# Side chains at the interface of a minibinder and a DUF1851 protein

The starting design was a helical minibinder of 63 residues, modelled against a DUF1851 domain-containing protein from Gammaproteobacteria. All structures and outcomes here came from computational prediction, and none was measured in an experiment.

Target: MKNIIVLLLALNSGLSQGAENIYRLIEPQSSAAIGCWINDYQHYEKIVGYSNLGHIFLFNPSNNDYAVFYPFRGAAKSYGAFSSIKEFEESVLLDPGFLEYVLKPEQVQNIRNQLGALEGDDIYIPQPYPFLGGDQSVNSFTKGELWIMLDIVSQLREDCV

Starting design: GKEEKLRALRGFLSFLQNDGTEGSMALFEREGLADLYSRADAKALADMYIVKVKKVIAETEAA

Folding the sequences together gives this model.
């Protein structure tokens, strides 16, 4: 009985991973990693996660506000205060509108089909960057480390002061 | 690390040198700015990024 249940759970896990692996939550890290953008978003002291497309989840410990920063736009949007990261996840990251317009699980799955799964701190990165003329088509992506992408983009963007 | 950063930067430099003006024109069109900015403006934007990318490459190599 127990071994049959474990086997079925393992099979279900394998079947559901593709579309549901579109972001990760991490041990909070300093938001200084977003580079000079921090000057505009000083109160969001922590990075608490990121999407497979490089959206950065920011957290303000002083008022429990969460924001989403997109390096290719150089901008963040506040989504309000939540009592925990779990409530932020459930209310924002898993919201159907946020999934459709920000996290884009179908596009991510198509990119994953071409490039394979992400390992370590890798994300899918458009080439060229959108601010260099990239159209973000599925065929325009490569894999690379989030932190290296942030380091590069923060040095290249004119509006990062 | 350093090698991955340099590889990415060199790829973008190659894009800018070969296609940067056309990429900037495509950006203007997508943002609804094509009636405000010329091909000369697209070239100027691409040239600015070439200068910045070369500077970042040199700094990364020296680090």
């Amino acid at each position: 009985m127990k071994n049959i249940i474990v086997l079925l759970l393992a099979l279900n896990s394998g079947l559901s991973q593709g579309a549901e692996n579109i972001y990760r939550l991490i041990e909070p890290q300093s938001s200084a990693a977003i580079g000079c953008w921090i000057n505009d978003y000083q109160h969001y002291e922590k990075i608490v996660g990121y999407s497979n497309l490089g959206h950065i989840f920011l957290f303000n410990p002083s008022n429990n506000d969460y924001a989403v920063f997109y390096p290719f736009r150089g901008a963040a949007k506040s989504y309000g205060a939540f009592s925990s990261i779990k409530e932020f996840e459930e209310s924002v990251l898993l919201d159907p509108g946020f999934l459709e317009y920000v996290l884009k699980p179908e596009q991510v799955q198509n990119i994953r089909n071409q490039l394979g799964a992400l390992e370590g701190d890798d994300i899918y990165i458009p080439q060229p960057y959108p601010f260099l003329g990239g159209d973000q088509s599925v065929n325009s992506f490569t894999k690379g480390e989030l932190w290296i992408m942030l380091d590069i983009v923060s040095q290249l963007r004119e509006d990062c002061v | 690390g350093k090698e991955e950063k340099l590889r990415a930067l060199r790829g973008f430099l190659s894009f800018l040198q070969n296609d940067g003006t056309e990429g900037s024109m495509a950006l203007f069109e997508r943002e609804g700015l094509a009636d405000l900015y010329s091909r000369a403006d697209a070239k100027a934007l691409a040239d600015m990024y070439i200068v910045k990318v070369k500077k970042v490459i040199a700094e990364t190599e020296a680090a």

On the binder's first helix, E4, K5 and L9 lay against the target helix bearing I148, D151 and I152. Binder residues F12, F15, L16 and R30 followed the target stretch from P128 to D135, while E31 paired with target R73. The second helix rested Y49 on target F131 and L132, and K52, V53 and V56 around target Q155 and L156.

Each round made replacements in the parent sequence, the best design up to that point, and was compared with it.

## Contacts along both binder helices

Round 1 combined K5Y+E31R+Y49R and ranked far worse. The variant had no reliable pose, so only the old contacts offered clues. Binder K5 and E31 had formed salt bridges with target D151 and R73, and Y49 had covered hydrophobic F131 and L132. Any of the replacements could have upset this matching of charge and nonpolar surface.

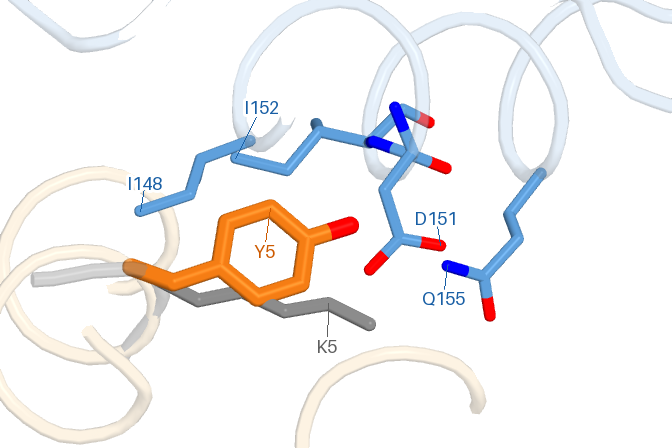
K5Y overlaid on the parent's pose near target I148, D151, I152 and Q155, with the old side chain gray, the new one orange and target residues blue. Throughout, dashed lines are the polar contacts of just the one model drawn; the description keeps to bonds found in a majority of the models.

In round 2, L16D+G23H+V53I ranked better and became the parent sequence. Binder D16 gave up leucine's packing on target L132, H23 only grazed G133, and the larger I53 stayed on L156. Elsewhere, binder K5 gained a hydrogen bond to target Q155 and F15 reached G133, although K5 and L9 lost some packing. No single replacement could be credited.

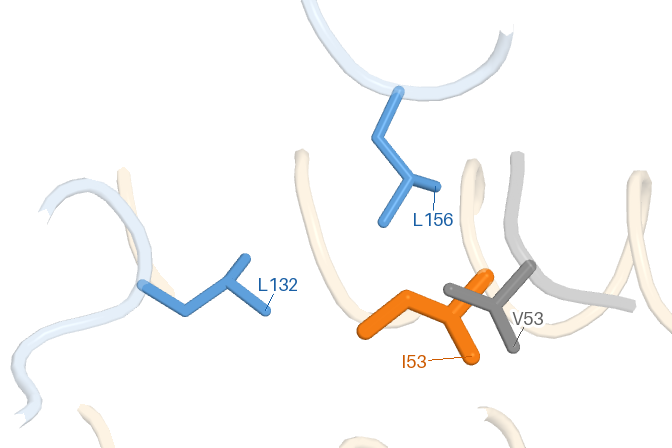
V53I with target L132 and L156.

E4L+K52Y+V56L, in round 3, ranked far worse and yielded no dependable pose. Binder E4 and K52 had hydrogen-bonded to the backbone of target E145 and L156, and V56 had rested on Q155. Lost polar anchors or added bulk may have been responsible.

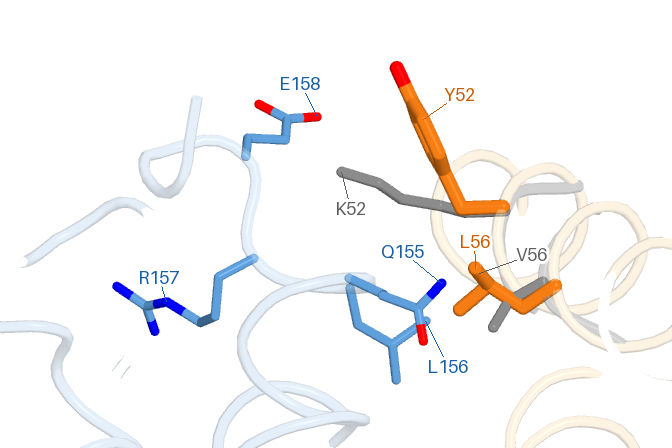
K52Y and V56L overlaid on the parent's pose beside target Q155, L156, R157 and E158.

Round 4 tested E4A+F15Y, which also ranked far worse. Alanine removed the like-charge pairing with target E145, but also the backbone hydrogen bond and most of the contact with I148. Binder Y15 lay on target Q127 instead of P128 and G133. New packing by binder K5, L9 and H23 evidently did not compensate.

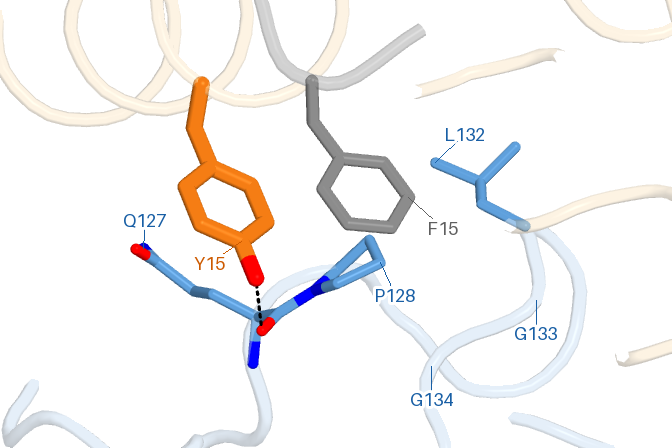
F15Y near target Q127, P128, L132 and G133.

With K5E+L9I, round 5 ranked far worse, and the binder could not be placed with confidence. Its K5 had paired with target D151, so glutamate would have turned attraction into repulsion. Binder L9 had only brushed target I152 and L156, making the charge reversal the likelier cause, though it was not tested alone.

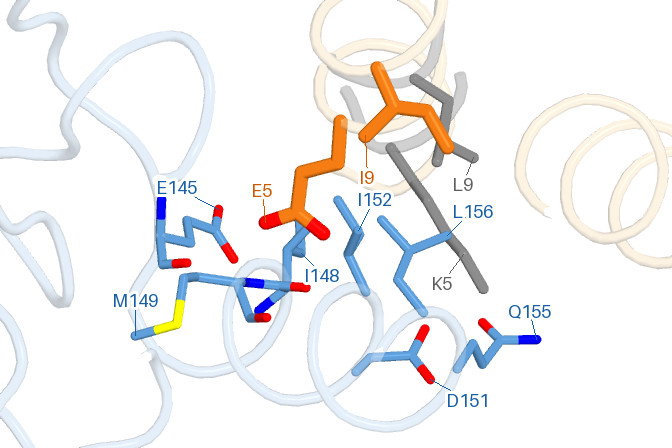
K5E and L9I overlaid on the parent's pose near target I148, D151, I152 and L156.

## The target stretch from Q127 to D135

H23A ranked worse in round 6. Alanine packed on target G133, which histidine had merely skimmed, while binder F15 lost its contact with that glycine. The contacts did not clearly explain the decline.

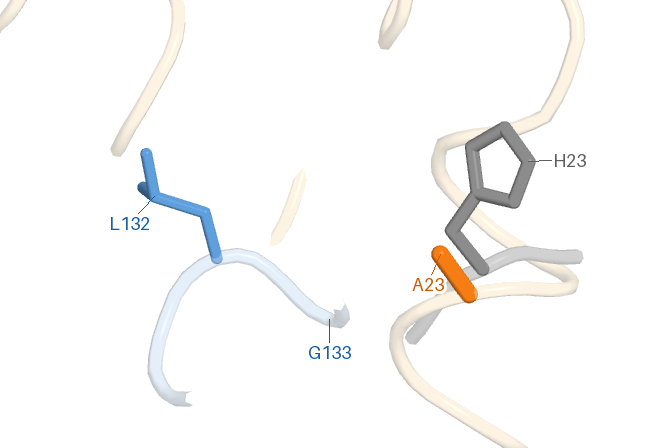
H23A beside target L132 and G133.

Round 7 introduced R30H and ranked far worse. The binder's arginine had hydrogen-bonded to the backbone of target G133 and G134 and lain against D135. Histidine held no lasting contact, and binder F15 came away from target P128 and G133. Glycines leave their backbone accessible, which probably suited arginine's long reach and multiple hydrogen bond donors.

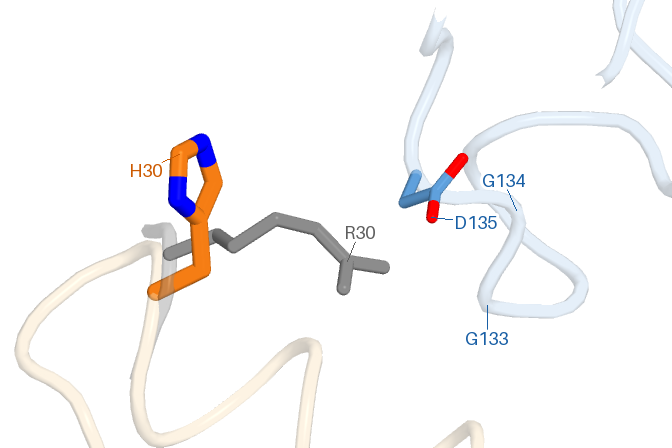
R30H with target G133, G134 and D135.

F12Q, in round 8, ranked better and was carried forward. The binder's phenylalanine had packed on target Q127, P128, Y129 and L132. Glutamine kept all but the Q127 contact and added a hydrogen bond to the backbone of Y129, while binder L9 regained target I152. A side chain that could both pack and satisfy a backbone polar group apparently fitted better than an aromatic ring.

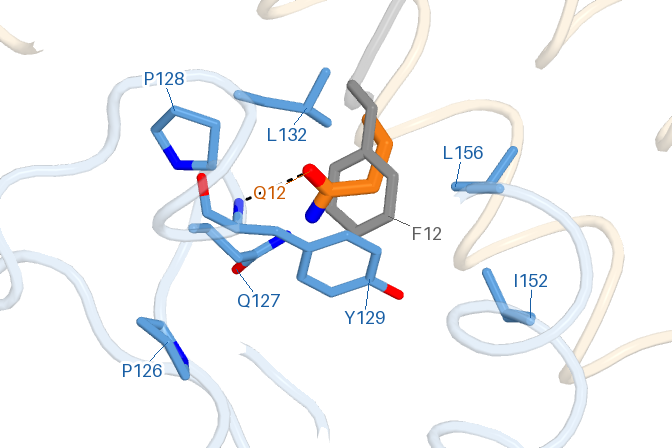
F12Q among target Q127, P128, Y129 and L132.

The round 9 variant, D16L+H23I+R30Y, ranked worse. Binder L16 scarcely reached target L132, like the aspartate before it, and I23 matched the packing that H23 by then made on P128 and G133. Y30 lost arginine's hold on the target loop, the most visible cost, and binder M48 also left target E158.

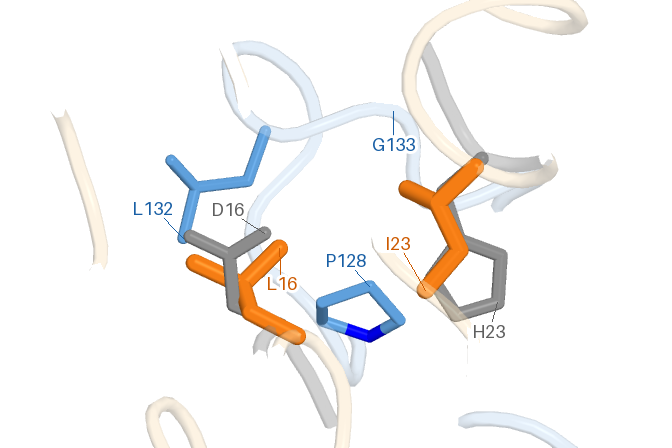
H23I and D16L near target P128, L132 and G133.

R30N alone ranked far worse in round 10. Asparagine can donate hydrogen bonds, but it made no stable contact where arginine had engaged target G133, G134 and D135. Polarity without length or positive charge seemed insufficient.

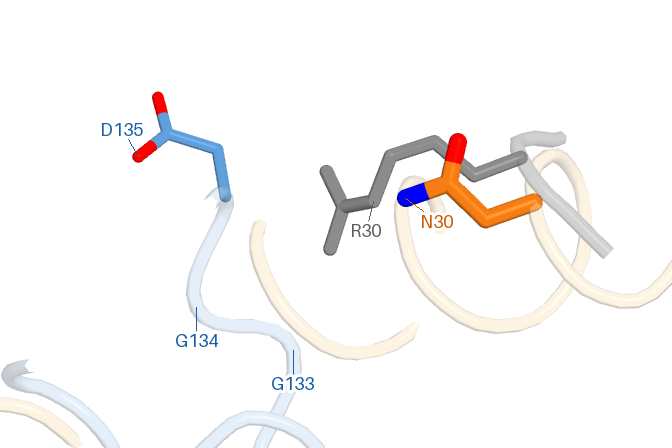
R30N with target G133, G134 and D135.

Round 11 brought together K5R+D16N+R30Q and ranked far worse. Binder R5 preserved the salt bridge to target D151 and the hydrogen bond to Q155, and N16 remained at the fringe of L132. Q30 only grazed target G134 and D135, which again suggested position 30, without clearing the other replacements.

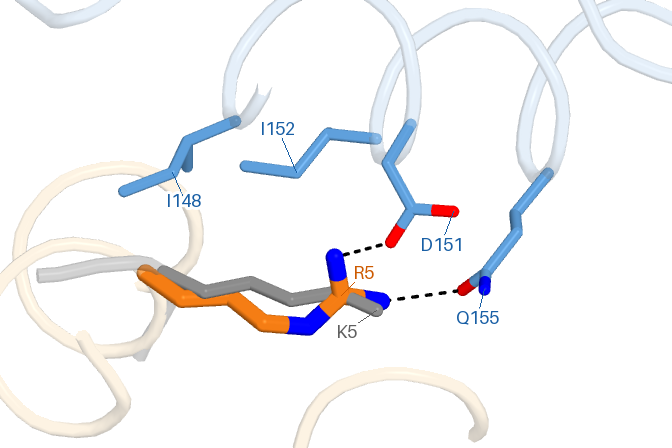
K5R beside target I148, D151, I152 and Q155.

G11S+E59D ranked better in round 12, giving a new parent sequence. Binder S11 formed a hydrogen bond to target Q127, where glycine had made no regular contact. D59 dropped glutamate's faint contact with target Q155, and binder K5 lost its hydrogen bond to that residue. The serine bond was a plausible source of the gain, but it was not isolated.

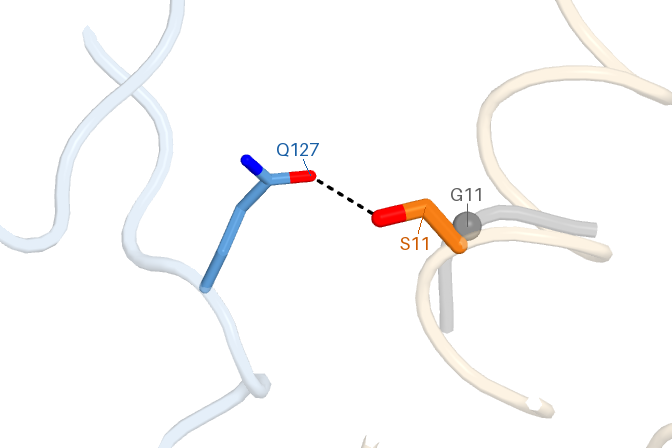
G11S next to target Q127.

In round 13, the conservative L27I ranked far worse. The binder's leucine had packed on target F131, whereas isoleucine sat on L132 and G133. Binder Q12 also lost target P128, and the salt bridge from binder E31 to target R73 disappeared. Branching nearer the backbone may have shifted how the helix sat.

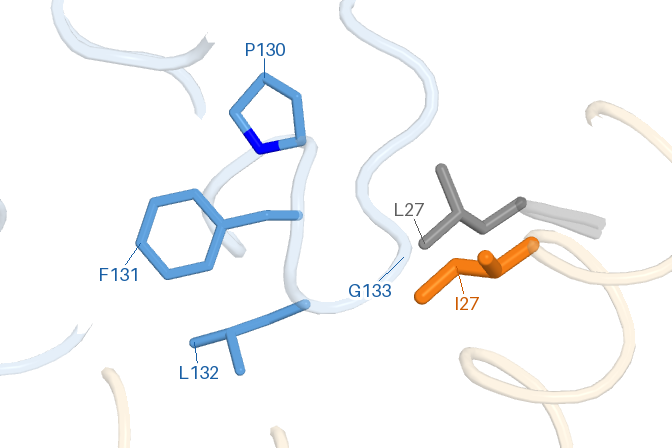
L27I near target F131, L132 and G133.

## The target helix around D151 and the surface around L132

K5Q+L9F+D16Y ranked far worse in round 14. Binder Q5 reduced the salt bridge with target D151 to a hydrogen bond and stopped packing on I148 and I152. F9 added contact with target L156, and Y16 packed on P128 and L132. However, binder E4, Q12 and V56 each lost a contact, so the larger rings may have displaced useful interactions.

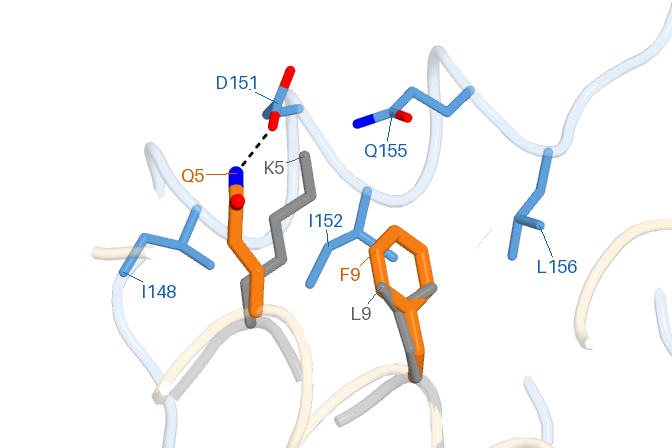
K5Q and L9F against target I148, D151, I152 and L156.

Round 15 paired Q12M+R30K and ranked far worse. Binder M12 packed on target Y129, L132 and L156 but lost P128 and the hydrogen bond to the Y129 backbone. K30 kept the bond to target G134 that arginine made in this parent. The loss at position 12 fitted the lesson of round 8, although lysine could also have contributed.

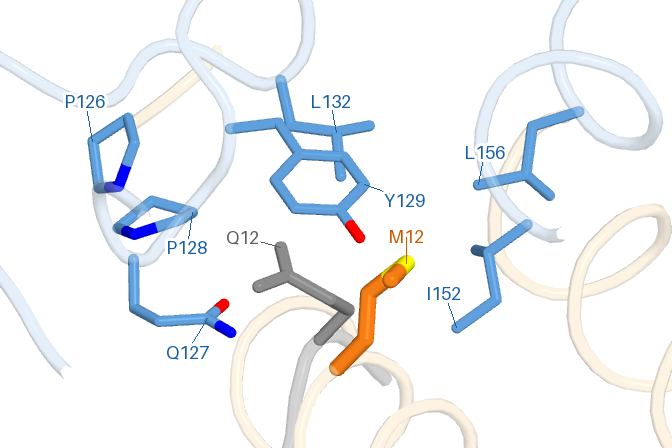
Q12M among target P128, Y129, L132 and L156.

S24Q ranked better in round 16 and was kept. The binder's serine had only brushed target L132, while glutamine hydrogen-bonded to the backbone of F131. Its extra length probably brought a polar group within reach of the main chain.

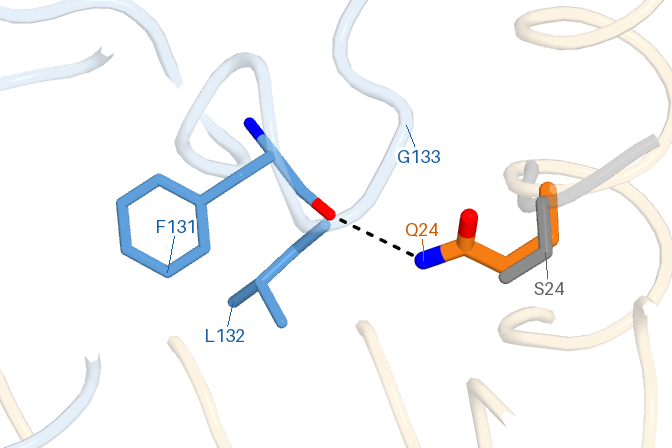
S24Q beside target F131, L132 and G133.

Round 17 tried R30Q by itself, and it ranked worse. Glutamine kept no consistent contact, giving up arginine's hydrogen bonds to target G133 and G134 and its packing on D135. As with histidine and asparagine, a shorter, largely neutral side chain seemed unable to hold this loop.

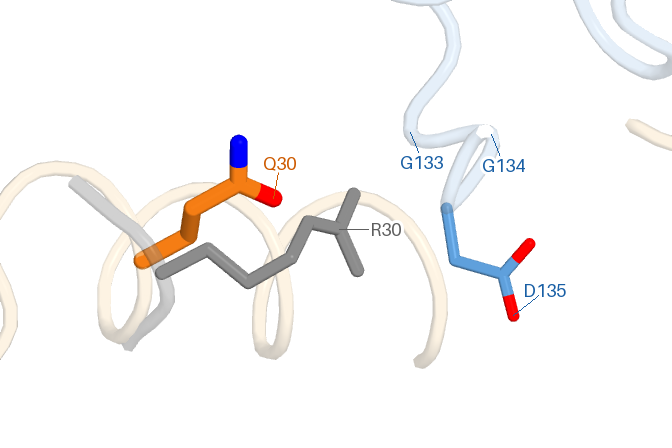
R30Q with target G133, G134 and D135.

## What the target wants from a binder

The best design came from round 16 and carried G11S+F12Q+L16D+G23H+S24Q+V53I+E59D. It ranked far better than the starting design, and its interface was predicted with confidence.

Final design: GKEEKLRALRSQLSFDQNDGTEHQMALFEREGLADLYSRADAKALADMYIVKIKKVIADTEAA

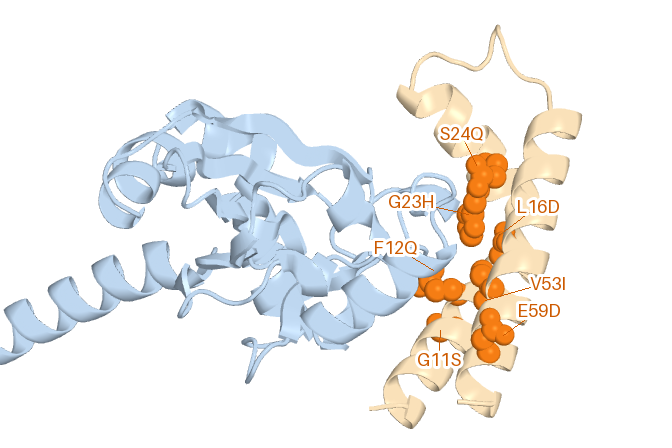
The final complex, with the target pale blue, the binder pale orange and side chains that differ from the start as orange spheres.

The predictions favored side chains that hydrogen-bond to the target's backbone between Y129 and G134. The clearest evidence, from single replacements, was for glutamine at binder position 12 facing Y129, glutamine at 24 facing F131, and arginine at 30 facing G133 and G134. Leucine was preferred to isoleucine at 27, and histidine to alanine at 23. Serine at 11 was less certain, since in the final model it was Q12 that bonded to target Q127.

Along the target helix, the favored designs kept binder K5 paired with D151, and E4 and K52 bonded to the backbone of E145 and L156. Nonpolar packing came from binder L9 on target I152, F15 on P128, Y49 on F131 and L132, and I53 and V56 on L156. These preferences were more tentative, because the positions were only changed in combinations.

The predictions argued against replacing R30, removing the positive charge at binder position 5, or trading backbone hydrogen bonds for hydrophobic bulk.